User: The target is the molybdopterin synthase sulfur carrier subunit from Actinomyces.

Target sequence: MSPTPPISIEVHYFAAAAEAAGRPQERLEVASGTTLAGLREALAGRGLEMATVVGVSTFLVNSLSTPSDSLTPLEEGDRVDVLPPFAGG

Starting binder: SEEEIKEVAKMLDELMDKMQEHMEELQKLLKKSSSPKKREAIIKTYSIFDNFFGSFEEAEKLLAEGKVSPAEVKAYAEPVERMLKKNFDKLLSQ

Folding the sequences together gives this model.
């Protein structure tokens, strides 16, 4: 069994998600095979503020709404957008 | 600026009008669809449109109240508009 190299993705945060992340975007290297569900869990694990905002956010993968529990692997170069409701909630 | 606020508010009004048109089209498509899988996809797409319609209404209110900047609202609206178009087109291609 040979490990594959990590993949690089970009995560963009909007509204309350940018405040929780402390930045508007970041590039992440994640293990090959990482799913959106796995990414969501990693983001939520950063702290209570992130956990709260990701729990109410719509996630886009390459501009397509994607269930936050999706088990489809992310790919090199994917863009993930984290879009909470604007009002906060 | 006052001018930027008016421009972004107009942009939101136009986007919300287009979203309402698409939501009406989804309702018509749902009435014609008998497949449980297809109906589920339509309902999910409608819910996404409806949720972001509410977010745009709130953004418009906060913009008018000076509680958010036009730049922040515009930055939020751009990926949402792109996503709504892609989701709608994908659904229709099925």
């Amino acid at each position: 069994m040979s490990p594959t190299p990590p993949i690089s993705i970009e995560v963009h945060y909007f509204a309350a998600a940018a405040e929780a992340a402390g930045r508007p975007q970041e590039r992440l290297e994640v293990a090959s095979g990482t799913t959106l569900a796995g990414l969501r869990e990693a983001l939520a694990g950063r702290g209570l503020e992130m956990a709260t905002v990701v729990g109410v956010s719509t996630f886009l993968v390459n501009s397509l709404s994607t269930p936050s529990d999706s088990l489809t692997p992310l790919e090199e170069g994917d863009r993930v957008d984290v879009l909470p409701p604007f009002a906060g909630g | 600026s006052e001018e930027e606020i008016k421009e972004v508010a107009k942009m939101l009004d136009e986007l919300m009008d287009k979203m309402q048109e698409h939501m009406e089209e989804l309702q018509k498509l749902l009435k014609k669809s008998s497949s449980p899988k297809k109906r589920e996809a339509i309902i999910k797409t409608y819910s996404i449109f409806d949720n972001f319609f509410g977010s745009f209404e709130e953004a418009e209110k906060l913009l008018a109240e000076g509680k958010v900047s036009p730049a922040e609202v515009k930055a939020y609206a751009e990926p949402v508009e792109r996503m709504l178009k892609k989701n709608f087109d994908k659904l229709l291609s099925q």

Reply: Every structure and binding outcome here is computed, not measured.

User: The first trial changes the binder's alanine 59 to phenylalanine. The alanine, in helix 2, rests against target Phe86. What is the verdict?

Reply: Unfavourable; predicted binding drops sharply. No reliable pose emerges, probably because a large ring cannot fit where a methyl group meets Phe86.

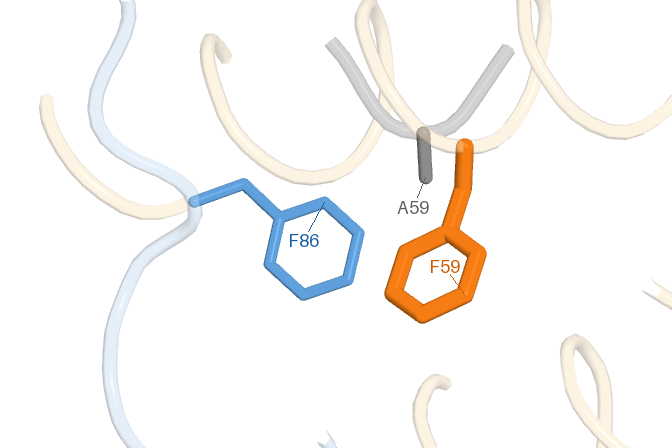
Alanine 59 to phenylalanine beside target Phe86, with the old side chain gray, the new one orange and target residues blue. The close-ups each come from a single predicted structure, whose polar contacts are dashed; some don't hold up in repeat predictions, and the text doesn't count them.

User: Binder Pro79, in helix 3, lies against target Phe14. Does proline 79 to leucine give a poorer binder than the incumbent?

Reply: Yes, a far poorer one in the predictions, with no dependable placement on the target. Leucine is also nonpolar, so the site may need proline's compact shape.

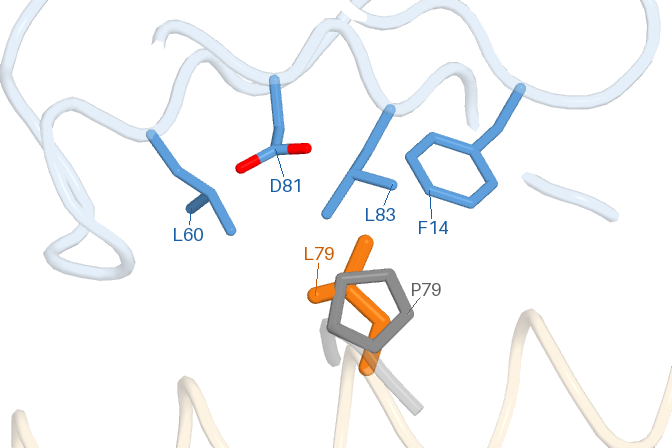
Proline 79 to leucine, with target Phe14, Leu60, Asp81 and Leu83.

User: What is the expected effect of proline 79 to arginine, at that same contact with Phe14?

Reply: It is expected to diminish binding greatly. Arginine touches target Phe14 and Leu83, hydrogen-bonds to Ser63 and forms a salt bridge with Asp81. However, it nears the target's like-charged Arg79, while binder Arg82 leaves Ser63 and binder Asn87 loses a hydrogen bond to Ser65. The long side chain seems to disturb more than it adds.

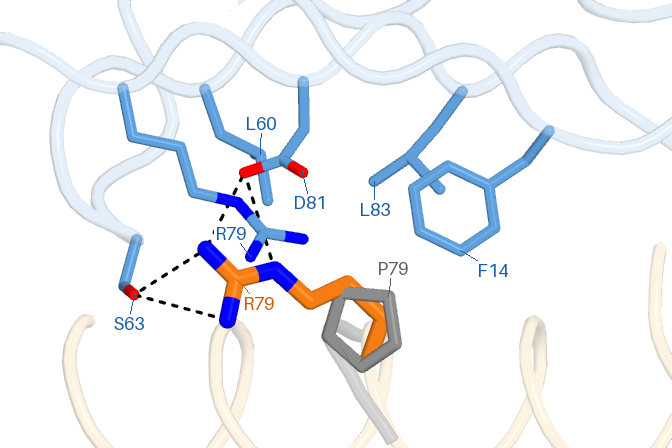
Proline 79 to arginine, with target Phe14, Ser63, Arg79 and Asp81.

User: Binder Phe52, in helix 2, covers target Thr58 and Leu83. Is phenylalanine 52 to tyrosine better or worse?

Reply: Much worse, by prediction, and the complex cannot be modelled with confidence. Only a hydroxyl is added, which suggests this patch accommodates a polar group badly.

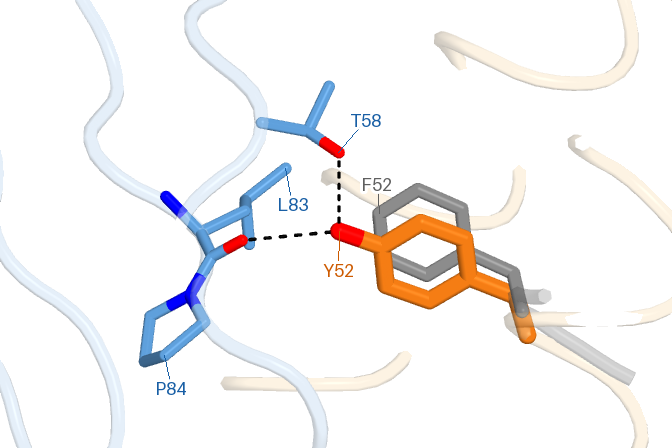
Phenylalanine 52 to tyrosine, with target Thr58, Leu83 and Pro84.

User: Binder Tyr76, in helix 3, contacts target Ala15, Leu83 and Phe86 and hydrogen-bonds to the backbone of Pro84. How do you judge tyrosine 76 to proline?

Reply: Unfavourable; computed binding falls steeply, leaving no credible pose. Proline offers neither the aromatic ring nor its hydroxyl, and may also distort the helix.

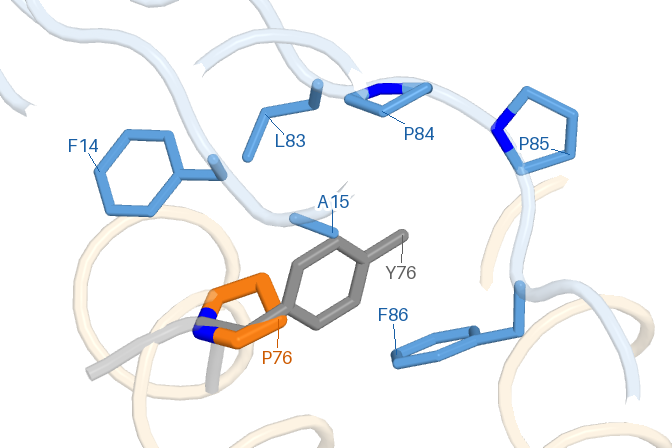
Tyrosine 76 to proline, with target Ala15, Leu83, Pro84 and Phe86.

User: Binder Asn87, in helix 3, hydrogen-bonds to the side chain and backbone of target Ser65. Is the asparagine 87 to leucine variant a poorer binder?

Reply: No, it is predicted to be equivalent, and the incumbent stays. Leucine sits against target Leu64 and Ser65, and the pose shifts. Binder Lys44, Ile48 and Phe52 reach target Ser65, Thr58 and Pro84 respectively, while binder Tyr76 and Val80 leave target Leu83. New packing may offset the lost bonds.

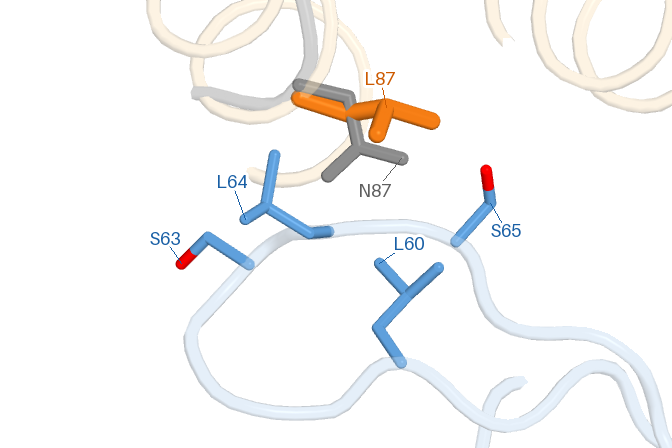
Asparagine 87 to leucine, with target Leu64 and Ser65, the old binder overlaid on the new pose.

User: Binder Glu72, in helix 3, leans on target Phe86. What should I expect from glutamate 72 to valine?

Reply: It is expected to enhance binding, and this variant becomes the incumbent. Valine meets target Ala15 instead. Binder Ile48, Glu58 and Tyr76 gain packing with target Ser65, Phe86 and Pro84 respectively, though binder Leu62 and Val68 part from Phe86. A small nonpolar group plausibly suits this hydrophobic corner better than a carboxylate.

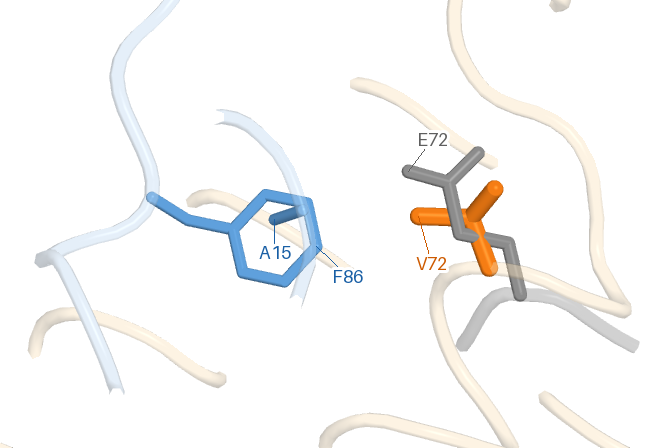
Glutamate 72 to valine, with target Ala15 and Phe86.

User: With Val72 in place, binder Glu58 in helix 2 touches target Phe86 and Ala87 and hydrogen-bonds to the Gly88 backbone. Does glutamate 58 to asparagine make a better or a worse binder?

Reply: Neither; modelled binding stays comparable, so the mutation is not kept. Asparagine still touches Phe86 and bonds to that residue's backbone instead. One backbone bond apparently substitutes for another, with no need for the charge.

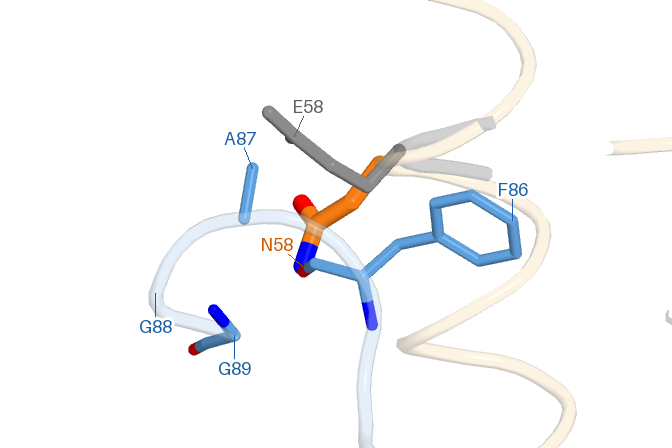
Glutamate 58 to asparagine, with target Phe86, Ala87 and Gly88.

User: Binder Met83, in helix 3, nestles against target Leu60 and Ser63. What is your verdict on methionine 83 to aspartate?

Reply: Strongly unfavourable; predicted binding goes down and the pose becomes uncertain. A short, charged side chain probably cannot cover Leu60, and would be costly to shield from water there.

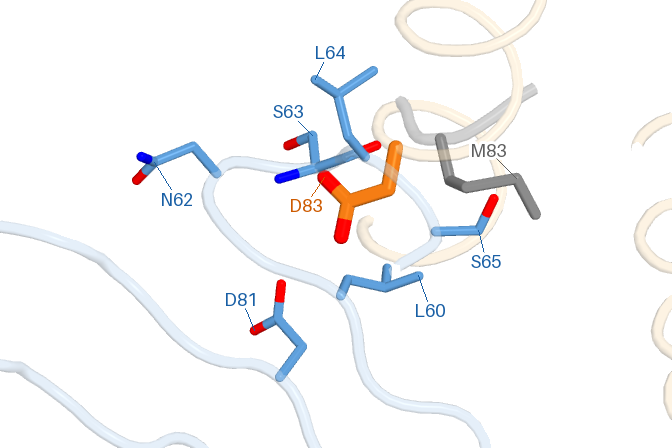
Methionine 83 to aspartate, overlaid on the earlier pose, with target Leu60 and Ser63.

User: Binder Pro79 still rests on target Phe14. Does proline 79 to glycine bind more poorly than the incumbent?

Reply: Yes, it is predicted to bind far more poorly. Glycine only grazes Phe14, and binder Ile48, Val73 and Val80 lose target Ser65, Phe86 and Leu83 respectively. Taken with leucine and arginine, this suggests proline's small, rigid ring fills the space and helps position the helix.

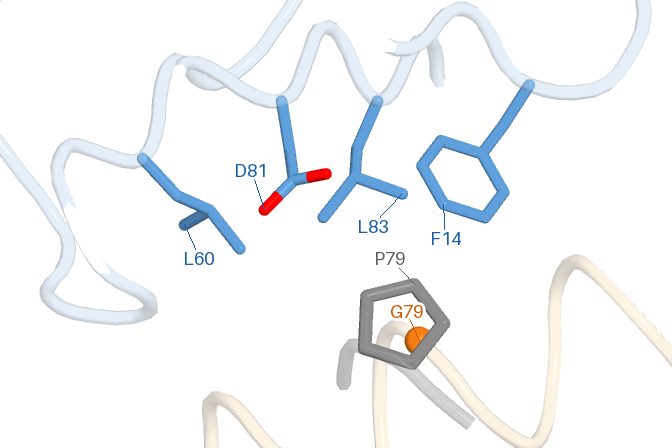
Proline 79 to glycine, with target Phe14, Leu60 and Leu83.

User: Binder Lys86, in helix 3, hydrogen-bonds to the backbone of target Asn62 and runs along Ser63 and Leu64. What effect is expected from lysine 86 to arginine?

Reply: It is expected to diminish binding. Arginine keeps the positive charge and all the same partners, so the contacts do not explain the decline.

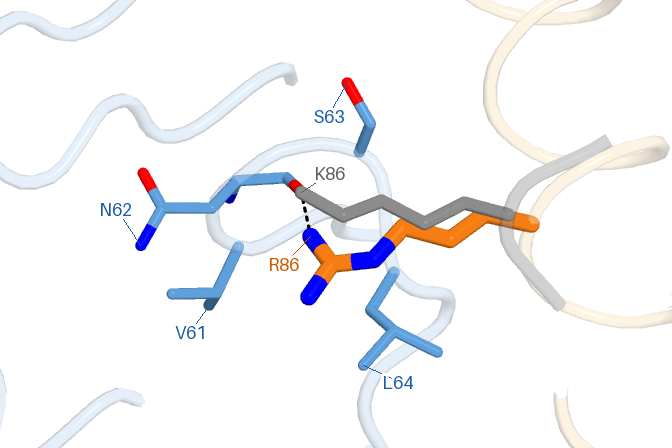
Lysine 86 to arginine, with target Asn62, Ser63 and Leu64.

User: Binder Lys44, in helix 2, has no consistent contact with the target. Does lysine 44 to arginine help or hurt?

Reply: Neither; computed binding is comparable, and the incumbent stands. Arginine just brushes target Pro67, and binder Glu58 gains packing with target Gly88. The position is probably too peripheral for this swap to matter.

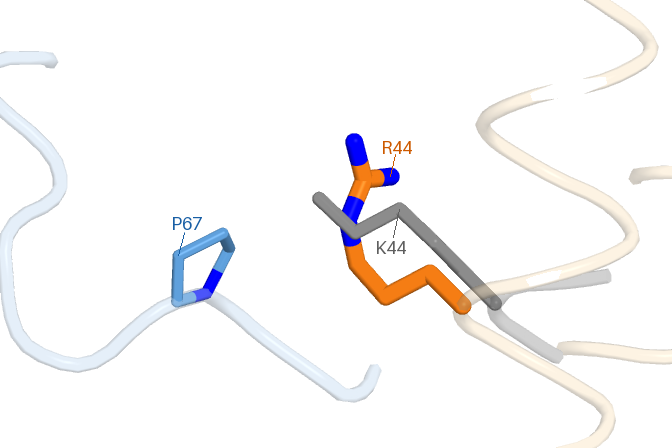
Lysine 44 to arginine, with target Pro67.

User: Binder Ser55, in helix 2, hydrogen-bonds to the backbone of target Phe86. How would you rate serine 55 to alanine?

Reply: Unfavourable; predicted binding falls by a wide margin. Alanine has no hydroxyl and hardly reaches Phe86. Further away, binder Met83 picks up target Leu64, but binder Asn87 loses its hydrogen bonds to target Ser65. The serine's bond may hold the whole interface in register.

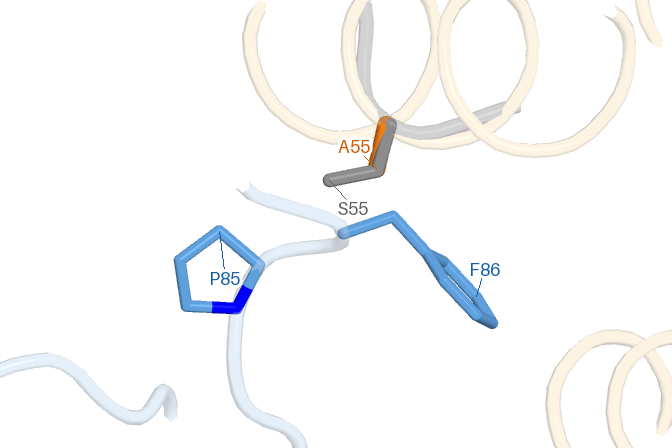
Serine 55 to alanine, with target Pro85 and Phe86.

User: Binder Tyr76 now lies against target Leu83, Pro84 and Phe86, still bonding to the Pro84 backbone. Is tyrosine 76 to phenylalanine poorer than the incumbent?

Reply: Yes, far poorer as modelled, with no trustworthy pose. The ring remains and only the hydroxyl goes, which points to the Pro84 hydrogen bond as an anchor. Proline could not make that bond either.

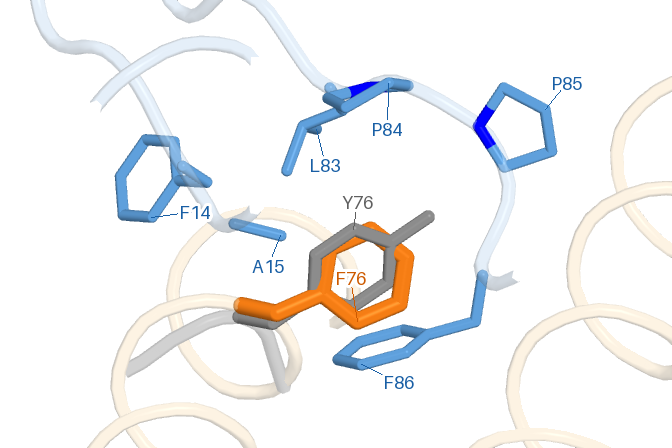
Tyrosine 76 to phenylalanine, overlaid on the earlier pose, with target Leu83, Pro84 and Phe86.

User: What is the expected effect of alanine 59 to isoleucine, where the binder's methyl group meets target Phe86?

Reply: It is expected to weaken binding greatly. Isoleucine still touches Phe86, but binder Ser55 loses its hydrogen bond to that residue and binder Glu58 its packing there. Binder Ile48 also leaves target Ser65. The branched side chain probably pushes Phe86 out of place.

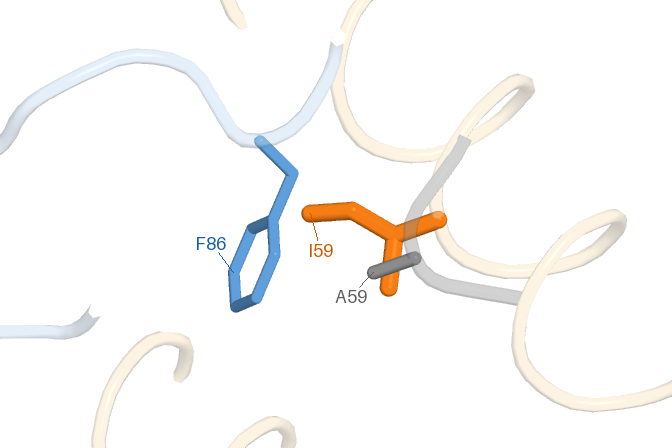
Alanine 59 to isoleucine, with target Phe86.

User: Binder Asn87 touches target Leu64 and hydrogen-bonds to the side chain and backbone of Ser65. Does asparagine 87 to aspartate give a better or a worse binder?

Reply: A better binder, according to the predictions, and it becomes the incumbent. Aspartate keeps the hydrogen bonds and presses on Ser65 rather than Leu64, while binder Val68 returns to target Phe86. A carboxylate may accept bonds from the serine's hydroxyl and backbone NH more strongly than a neutral amide does.

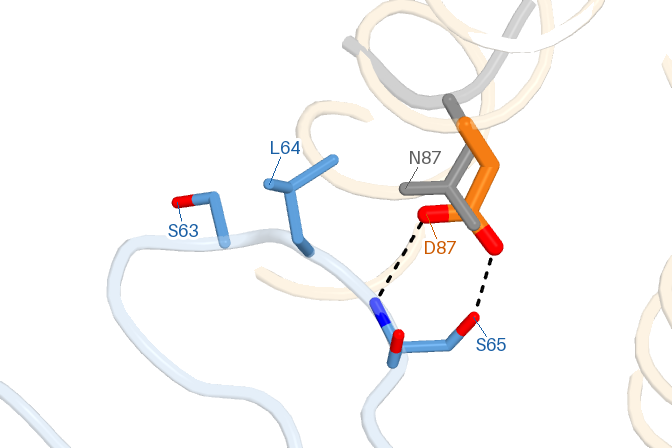
Asparagine 87 to aspartate, with target Ser63, Leu64 and Ser65.

User: With Val72 and Asp87 both present, binder Lys86 still bonds to the backbone of target Asn62 and contacts Ser63 and Leu64. What is the verdict on lysine 86 to arginine here?

Reply: Neutral; predicted binding is flat, so lysine stays. The contacts are again unchanged and do not reveal why the earlier penalty disappears. Arginine offers no advantage in either setting.

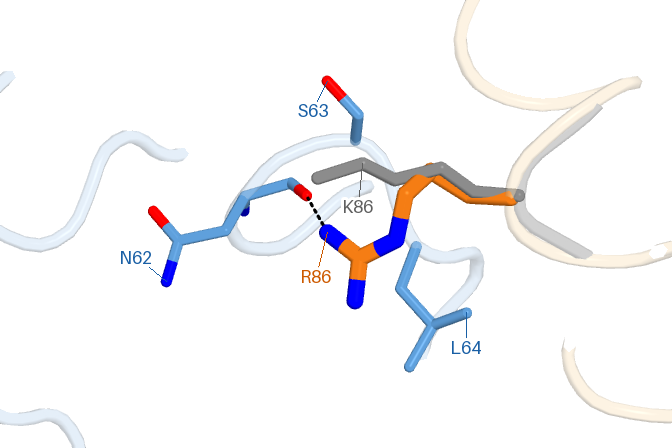
Lysine 86 to arginine, with target Asn62, Ser63 and Leu64.

User: Binder Ala59 remains against target Phe86. Does alanine 59 to methionine make a poorer binder?

Reply: Yes, a much poorer one, by prediction. Methionine touches Phe86, but binder Tyr76 loses its packing with target Pro84, and binder Pro79 and Val80 lift off target Leu83. Aromatic, branched and flexible replacements all fare badly, so size is the likely problem.

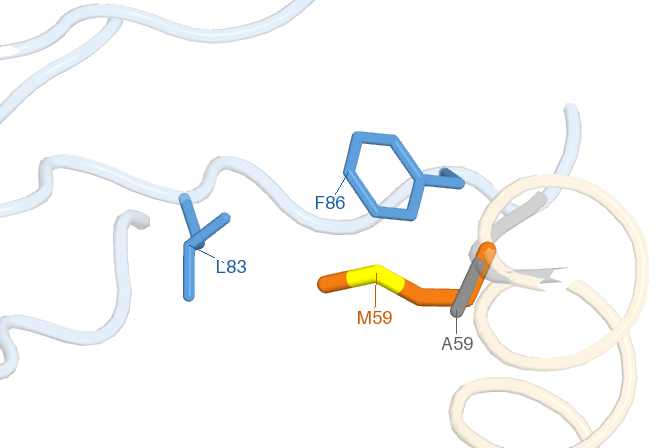
Alanine 59 to methionine, with target Leu83 and Phe86, the old binder overlaid on the new pose.

User: Binder Phe52 still covers target Thr58 and Leu83. What do you expect from phenylalanine 52 to aspartate?

Reply: It is expected to reduce binding severely, and no convincing pose is found. Aspartate replaces the ring with a charge. Together with tyrosine, this suggests the patch needs a wholly nonpolar partner.

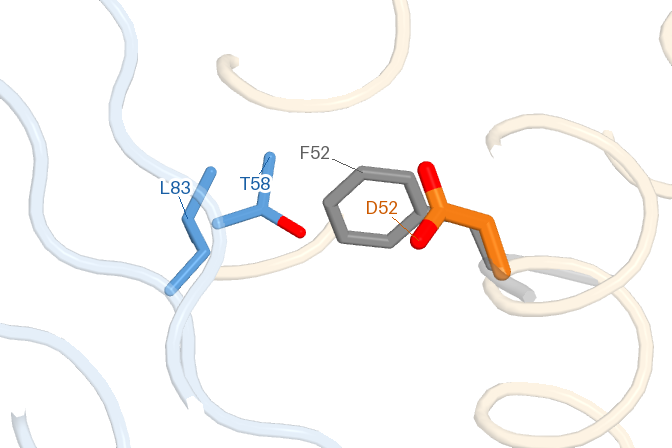
Phenylalanine 52 to aspartate, overlaid on the earlier pose, with target Thr58 and Leu83.

User: Which design is best overall?

Reply: The incumbent carrying glutamate 72 to valine and asparagine 87 to aspartate. It is predicted to bind far better than the starting design, with a confidently modelled interface.

Final binder: SEEEIKEVAKMLDELMDKMQEHMEELQKLLKKSSSPKKREAIIKTYSIFDNFFGSFEEAEKLLAEGKVSPAVVKAYAEPVERMLKKDFDKLLSQ

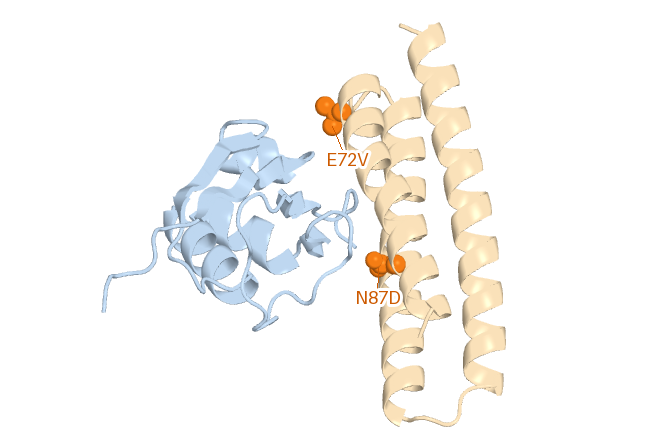
The whole final complex, with the target pale blue, the binder pale orange and side chains that differ from the start as orange spheres.

User: What does this target want from a binder?

Reply: The predictions favor a close, mostly nonpolar fit around target Phe14, Leu83 and Phe86, pinned by hydrogen bonds to loop backbone. On the binder, Ser55 and Tyr76 need their hydroxyls to reach the backbones of target Phe86 and Pro84. Position 59 does best as a small alanine, leaving room for Phe86.

The favored packing puts binder Phe52 over target Thr58 and Leu83, compact Pro79 against target Phe14, Met83 on target Leu60 and Val72 beside target Ala15. At the target's Asn62 to Ser65 loop, the predictions favor binder Lys86 and a hydrogen-bond acceptor at 87, with aspartate the best tried. Binder positions 44 and 58 tolerate the polar swaps tested.

The changes to avoid are bulk at 59, polar groups at 52, a negative charge at 83, replacing Pro79 and removing either anchoring hydroxyl. Even a new salt bridge brings no predicted benefit when it comes with a disturbed fit.